Interviewer: The target is a DUF3343 domain-containing protein from Anaerococcus: MKGGFMNVVVGFDTTSEAILTEEFFKEKDLKGELIPIPDELGAGCGLCYKFFTDNEEEIRKIMEENELSFSIIKVMEV

The starting minibinder is: PSIYDIMKKFIEKLKEYDKEIADELEEILNQGDDDEVYRRILRKAQRFAREAENEVAKLLLQGMVADLRAYLERRAQ

In silico complex, binder last:
């Protein structure tokens, strides 16, 4: 099975939201990186945050509990 | 977070991709926390976004422009 390389990718309405998200997660075990928006996600602010996990529920819960704004969250191959 | 804080975060991140542009914008931001400073940064960031070769730097600059435009438009009301 070729699984295990799927990643949670978060899209934003503003680039500042992406940067604030990176800052919040910088000191957590759930690190990630800023990436250009993947073609599959279409138009947006141009930057997304890619987590090195496929656990969407965990990421969504943490972001919502900490009031981190986002426009879309999706598990995808990046 | 204030617009000043947001611009500082953009500039700090930008240093990873284009230090010369980031340092120039930081020098302007150090002049104050007022709309004239933000209009200057807006004009510079727009120019740099067109000229930048690094894709992430270009996207960061476009984000700075978008946030500054929204901020300044709200204050002009």
């Amino acid at each position: 099975m070729k699984g295990g390389f799927m990643n949670v990718v978060v899209g934003f309405d503003t680039t500042s939201e992406a940067i604030l998200t990176e800052e919040f997660f910088k000191e957590k075990d759930l690190k990630g990186e800023l990436i250009p928006i993947p073609d599959e996600l279409g138009a947006g602010c141009g930057l997304c945050y890619k987590f090195f996990t496929d656990n969407e529920e965990e990421i969504r819960k943490i972001m919502e509990e900490n009031e981190l704004s986002f426009s879309i969250i999706k598990v995808m191959e990046v | 977070p204030s617009i000043y804080d947001i611009m500082k975060k953009f500039i700090e991140k930008l240093k990873e991709y284009d230090k010369e542009i980031a340092d120039e914008l930081e020098e302007i931001l150090n002049q104050g926390d007022d709309d004239e400073v933000y209009r200057r940064i807006l004009r510079k960031a727009q120019r740099f976004a067109r000229e930048a070769e690094n894709e992430v730097a270009k996207l960061l600059l476009q984000g700075m422009v978008a946030d500054l435009r929204a901020y300044l438009e709200r204050r002009a009301q």

Every structure and binding outcome we discuss is a computational prediction, not a measurement.

In the binder, Ile6 grazes target Ser16, Phe10 rests on target Thr15, Ser16 and Ile19, and Leu60 meets target Ile19 and Leu47. Should I expect I6V+F10Q+L60N to boost binding?

Designer: No, expect a decline, with no reliable pose. Polar replacements probably suit that hydrophobic patch poorly, though no mutation can be singled out. The starting design remains our template, the one we build on.

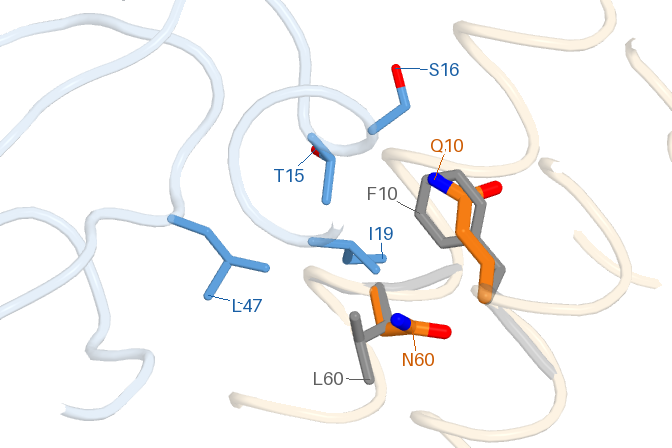
F10Q+L60N overlaid on the template's pose, with old side chains gray, new ones orange, and target Thr15, Ser16, Ile19 and Leu47 blue. Here and below, any dashes link polar atoms that lie close in one sampled model; only those that persist from model to model count as bonds in the text.

Interviewer: Binder Lys9 touches target Leu20 and forms a salt bridge with target Glu23, while binder Glu55 contacts target Pro36. True or false: K9Q+F10R+E55Y changes binding very little.

Designer: False; predicted binding deteriorates, and the placement is uncertain. Losing the salt bridge or putting a charge beside target Ile19 could each contribute.

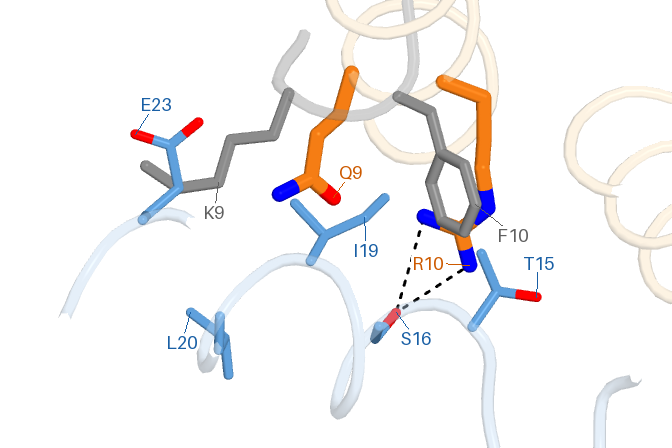
K9Q+F10R with target Thr15, Ser16, Ile19, Leu20 and Glu23.

Interviewer: Binder Gly63 just brushes target Thr15. How does F10Y+L60S+G63F alter recognition of the target?

Designer: Modelled recognition worsens, without a dependable pose. Serine may give up hydrophobic packing, while phenylalanine may crowd the space glycine leaves.

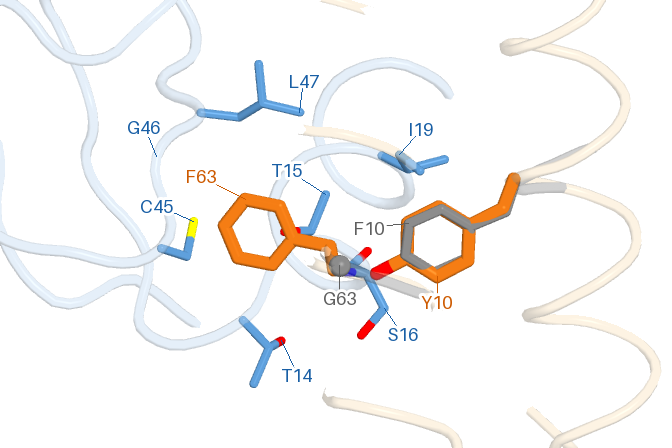
F10Y+G63F overlaid on the template's pose, near target Thr15, Ser16, Ile19 and Leu47.

Interviewer: Is binding lower or higher after F10Y alone, on the ring facing target Thr15, Ser16 and Ile19?

Designer: Neither; it is predicted to be essentially the same. Tyrosine keeps those contacts and adds a hydrogen bond to the backbone of target Ser16, perhaps offset by the cost of taking its hydroxyl out of water. The template keeps Phe10.

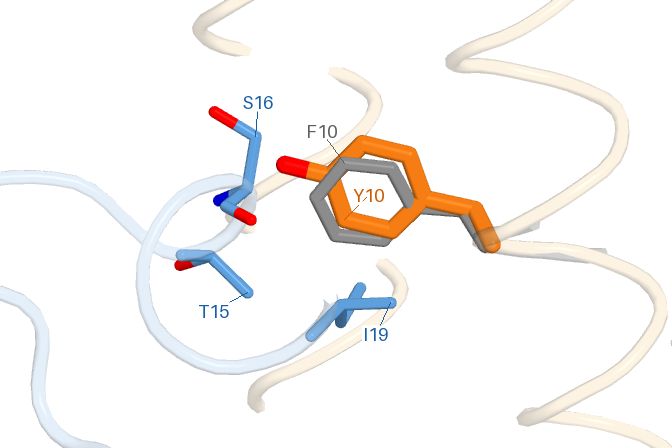
F10Y with target Thr15, Ser16 and Ile19.

Interviewer: Binder Asp67 hydrogen-bonds to target Ser16. Would D67N disrupt binding?

Designer: Yes, computed binding suffers, and no clear pose emerges. Asparagine can still form hydrogen bonds, but a charged carboxylate may be the stronger partner for serine.

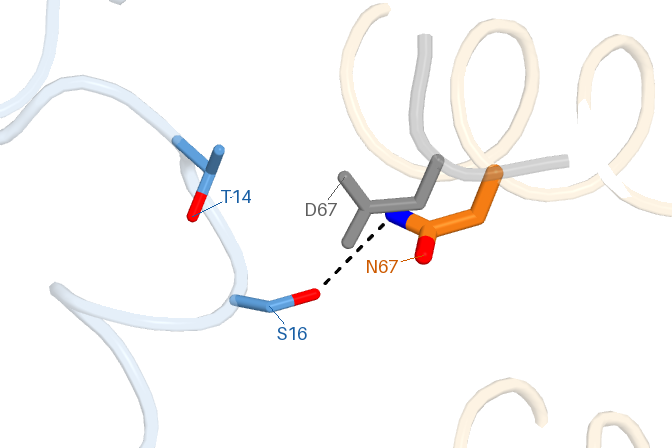
D67N with target Thr14 and Ser16.

Interviewer: Arg39, in the binder's third helix, has no lasting target contact. Would you expect R39K to loosen the hold?

Designer: No, the predicted hold is unchanged. Lysine keeps the charge and likewise stays off the target.

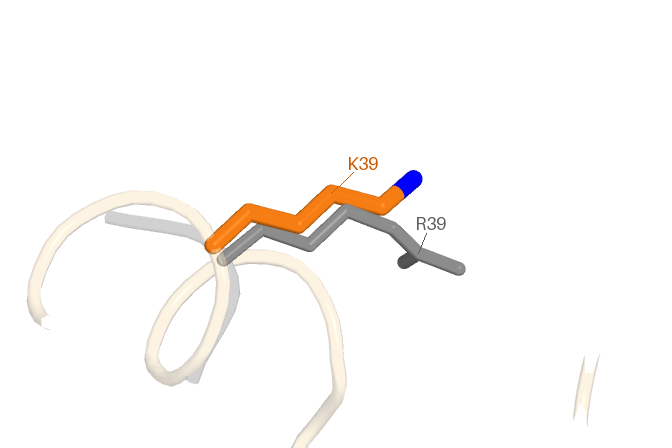
R39K, with no target residue nearby.

Interviewer: Leu60, in the binder's fourth helix, sits against target Ile19 and Leu47. Should I expect L60W to boost binding?

Designer: No, expect a decline. There is no trustworthy pose to inspect, but tryptophan is plausibly too bulky for the space leucine fills.

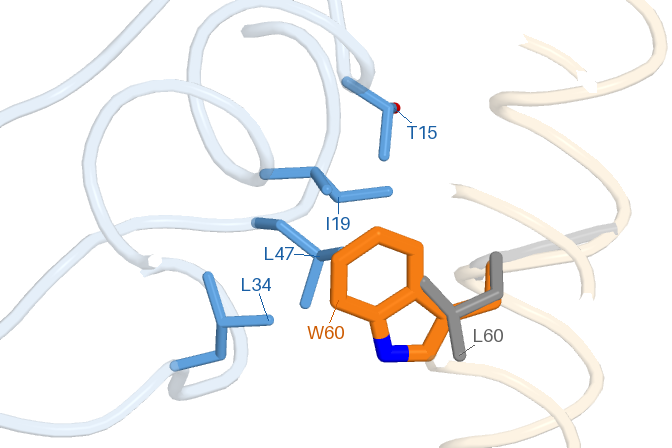
L60W overlaid on the template's pose, with target Thr15, Ile19, Leu34 and Leu47.

Interviewer: Glu53 lies in a binder loop without steady target contact. True or false: E53K changes binding very little.

Designer: True, by prediction. Lysine finds no partner either, which probably explains why reversing the charge is tolerated.

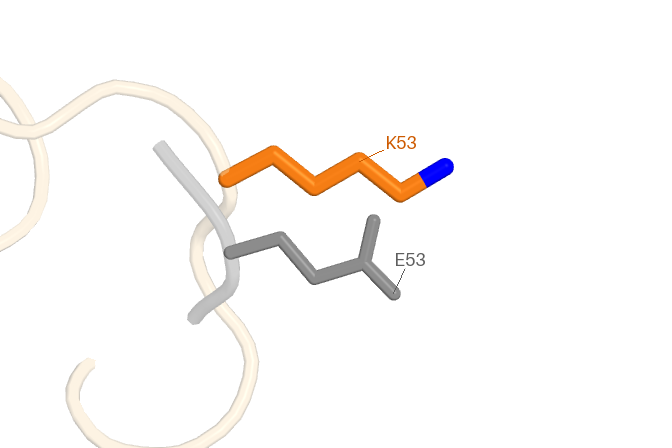
E53K, with no target residue in range.

Interviewer: Binder Lys13 forms a salt bridge with target Glu22 and leans on target Leu34. How does K13Y alter recognition?

Designer: Predicted recognition worsens, leaving the pose unresolved. Tyrosine offers a surface for packing, but presumably cannot make up for the lost charge pair.

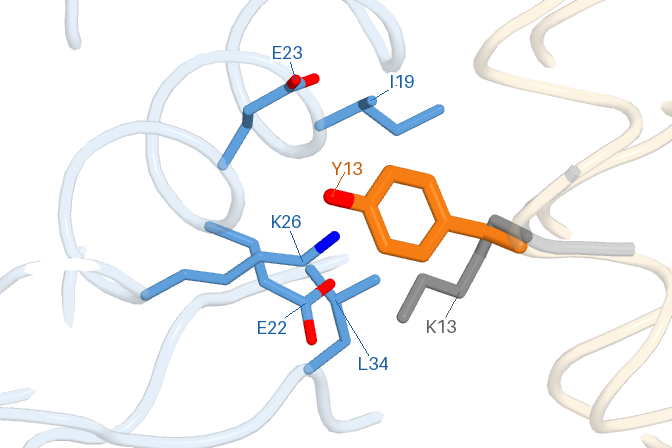
K13Y with target Ile19, Glu22, Glu23, Lys26 and Leu34.

Interviewer: Ile6, in the binder's first helix, only skims target Ser16. Is binding lower or higher after I6M?

Designer: Far higher in the prediction, and this mutant becomes the template. Met6 lies against target Ser16 and Leu20, suggesting that its longer, flexible chain reaches surface that branched isoleucine cannot. Elsewhere, binder Val56 gains contact with target Leu47, while binder Phe10 loses its packing against target Ser16.

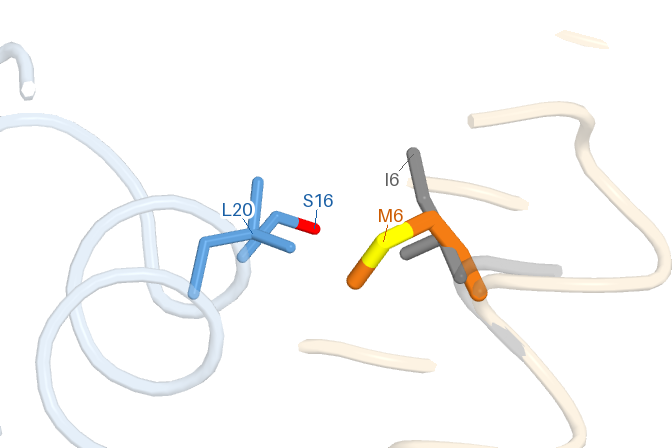
I6M with target Ser16 and Leu20.

Interviewer: Would M6N, replacing that contact with target Ser16 and Leu20, disrupt binding?

Designer: Yes, modelled binding is severely disrupted, with no convincing pose. Short, polar asparagine probably cannot cover target Leu20 as methionine does.

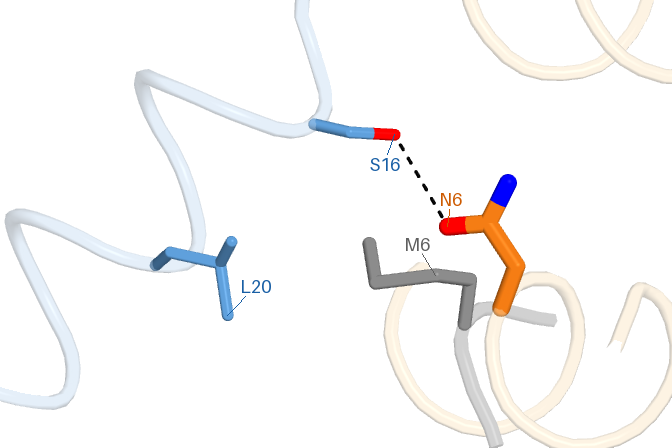
M6N with target Ser16 and Leu20.

Interviewer: Binder Gly63 still hardly contacts target Thr15. Would you expect G63K to loosen the hold?

Designer: Yes, the predicted hold loosens greatly, and the placement becomes unreliable. Glycine may let the helix approach closely, leaving no room for a long, charged side chain.

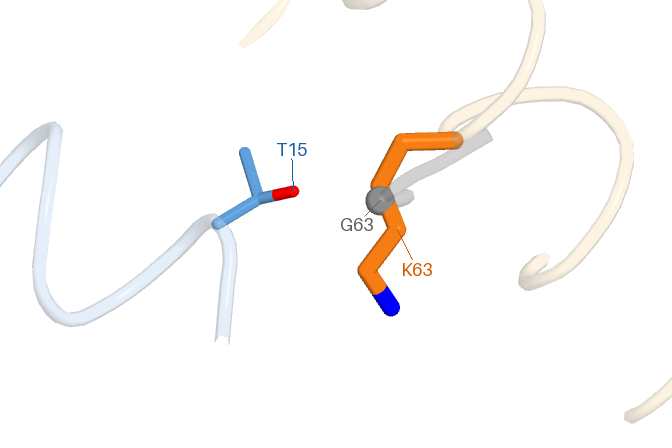
G63K with target Thr15.

Interviewer: Binder Leu59 nestles against target Pro36, Gly46 and Leu47. Should I expect a boost from L59M+G63L+D67Y, which also changes the partners of target Thr15 and Ser16?

Designer: No, expect a steep decline and no settled pose. Crowding at binder position 63 and losing the aspartate's hydrogen bond are plausible causes. The effect of L59M cannot be separated from them.

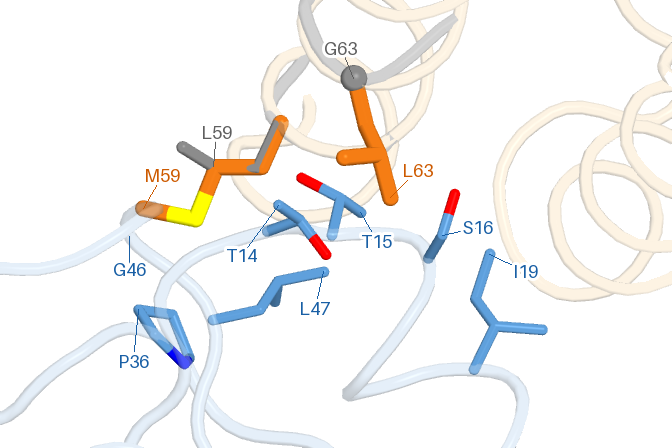
L59M+G63L overlaid on the template's pose, near target Thr15, Pro36, Gly46 and Leu47.

Interviewer: In the template, Phe10 touches target Thr15 and Ile19, Val56 touches target Pro36 and Leu47, and Lys19 has no steady target partner. True or false: F10Y+K19P+V56M changes binding very little.

Designer: False; predicted binding improves, and all three mutations enter the template. Tyr10 keeps the ring contacts and hydrogen-bonds to both the backbone and side chain of target Ser16. Met56 keeps valine's contacts and adds target Leu34. Pro19 stays off the target, and binder Leu60 loses target Leu47.

Since F10Y alone looks neutral on the earlier template, methionine's reach is a tempting explanation, but no mutant isolates it.

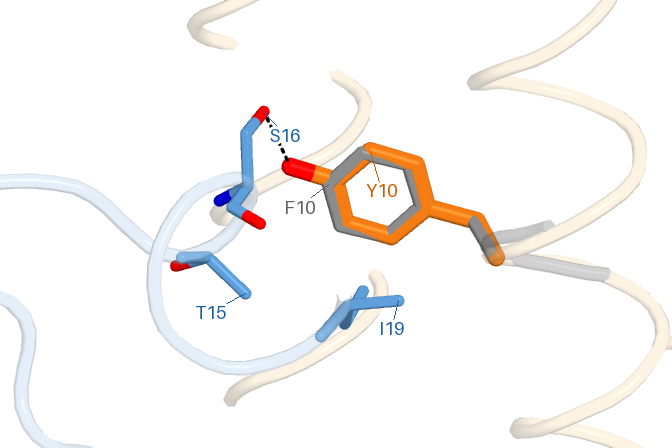
F10Y with target Thr15, Ser16 and Ile19.

Interviewer: Alongside those Tyr10 contacts, binder Leu60 still meets target Ile19, and binder Asp67 bonds to target Ser16. How does Y10Q+L60V+D67N alter recognition?

Designer: Computed recognition worsens sharply. Binder Gln10 touches target Ile19 and hydrogen-bonds to target Thr15, but loses the bonds to target Ser16. Binder Val60 makes no steady contact, although Asn67 keeps aspartate's hydrogen bond. Binder Glu16 also comes near the like-charged target Glu22. Thinner packing and repulsion may both contribute.

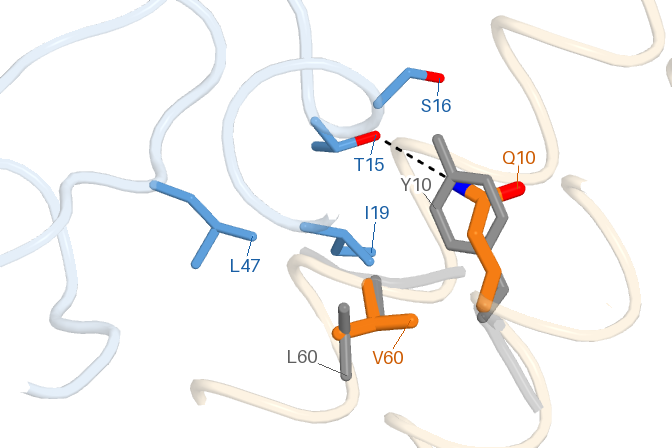
Y10Q+L60V with target Thr15, Ser16, Ile19 and Leu47.

Interviewer: Binder Ile28, Asp35 and Glu53, in the second helix, third helix and a loop, make no persistent target contact. Would I28V+D35P+E53K disrupt binding?

Designer: No, modelled binding looks undisturbed. The replacements also stay clear of the target, and the template stands.

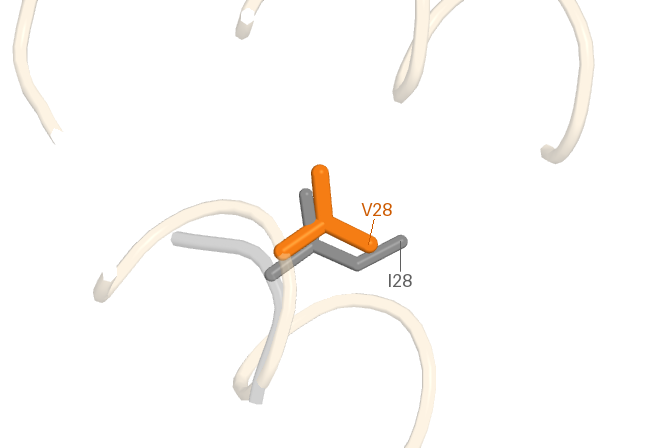
I28V, with no target residue close by.

Interviewer: Gln46, in the binder's third helix, also lacks a target partner. Would you expect Q46E to loosen the hold?

Designer: No, the expected hold is unchanged. Glutamate makes no steady contact, so its charge probably matters little here.

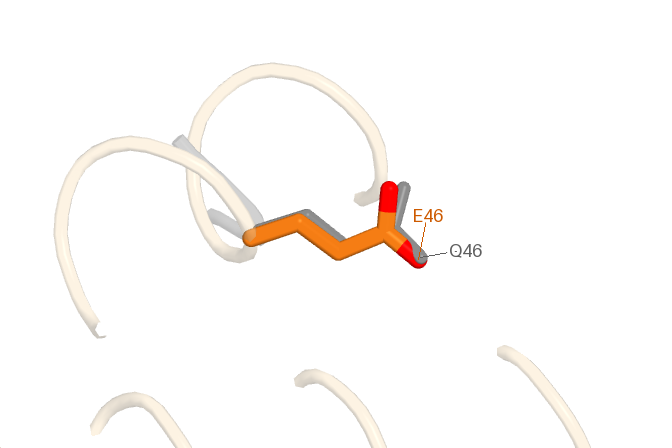
Q46E, with no target residue near enough to draw.

Interviewer: Tyr4, Asp5 and Glu12 sit on the binder's first helix without engaging the target. Should I expect Y4H+D5E+E12K to boost binding?

Designer: No, expect no change. None of the replacements engages it either. Binder Met6 picks up target Ile19, but with no evident benefit.

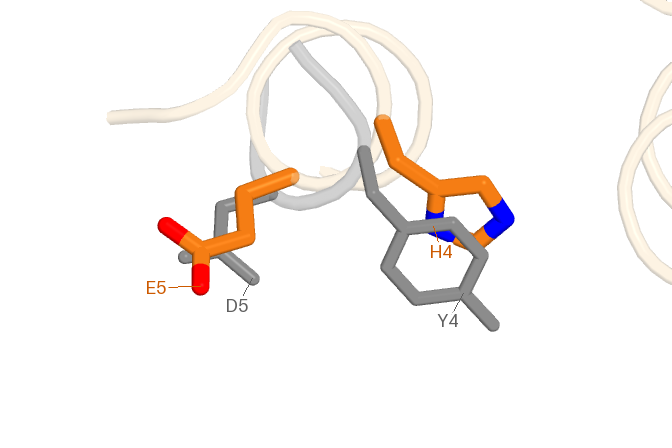
Y4H+D5E, with no neighbouring target residue.

Interviewer: Glu73, in the binder's fourth helix, has no regular target contact. True or false: E73A changes binding very little.

Designer: True, as modelled. Alanine makes none either, so the longer side chain seems dispensable for binding.

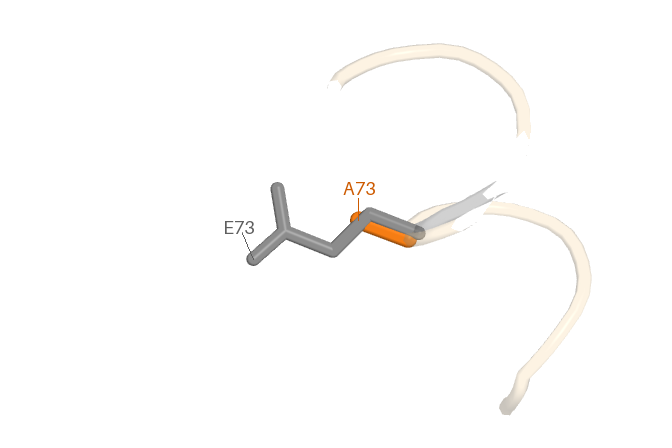
E73A, with no target residue in view.

Interviewer: Which design comes out best overall?

Designer: The one carrying I6M+F10Y+K19P+V56M. It is predicted to bind far better than the start, with a confidently modelled interface: PSIYDMMKKYIEKLKEYDPEIADELEEILNQGDDDEVYRRILRKAQRFAREAENEMAKLLLQGMVADLRAYLERRAQ

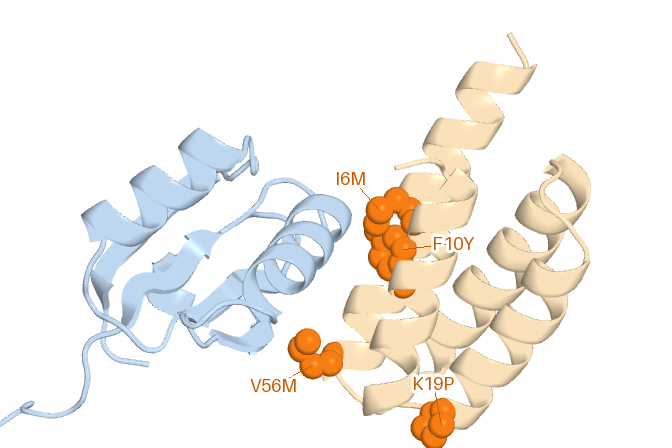
The final complex, with the target pale blue, the binder pale orange and side chains that differ from the start as orange spheres.

Interviewer: What does this target want from a binder?

Designer: The predictions favor hydrophobic packing from the binder's first and fourth helices, supported by polar contacts. On the first helix, the clearest gain comes from methionine at position 6, reaching target Ser16 and Leu20. An aromatic ring at 10 covers target Thr15 and Ile19, and lysines at 9 and 13 pair with target Glu23 and Glu22, respectively.

On the fourth helix, the favored design sets Glu55, Met56 and Leu59 against the patch formed by target Leu34, Pro36 and Leu47. It keeps a medium-sized leucine at 60 for target Ile19, glycine at 63 beside target Thr15, and aspartate at 67 for target Ser16.

The predictions argue against a short polar residue at binder position 6, tryptophan at 60, a large side chain at 63, and removing the charge at 13 or 67. Losing the ring at 10 or shrinking 60 also looks unfavorable, though that evidence comes only from combined mutations. Mutants that change only positions away from the interface leave predicted binding about the same.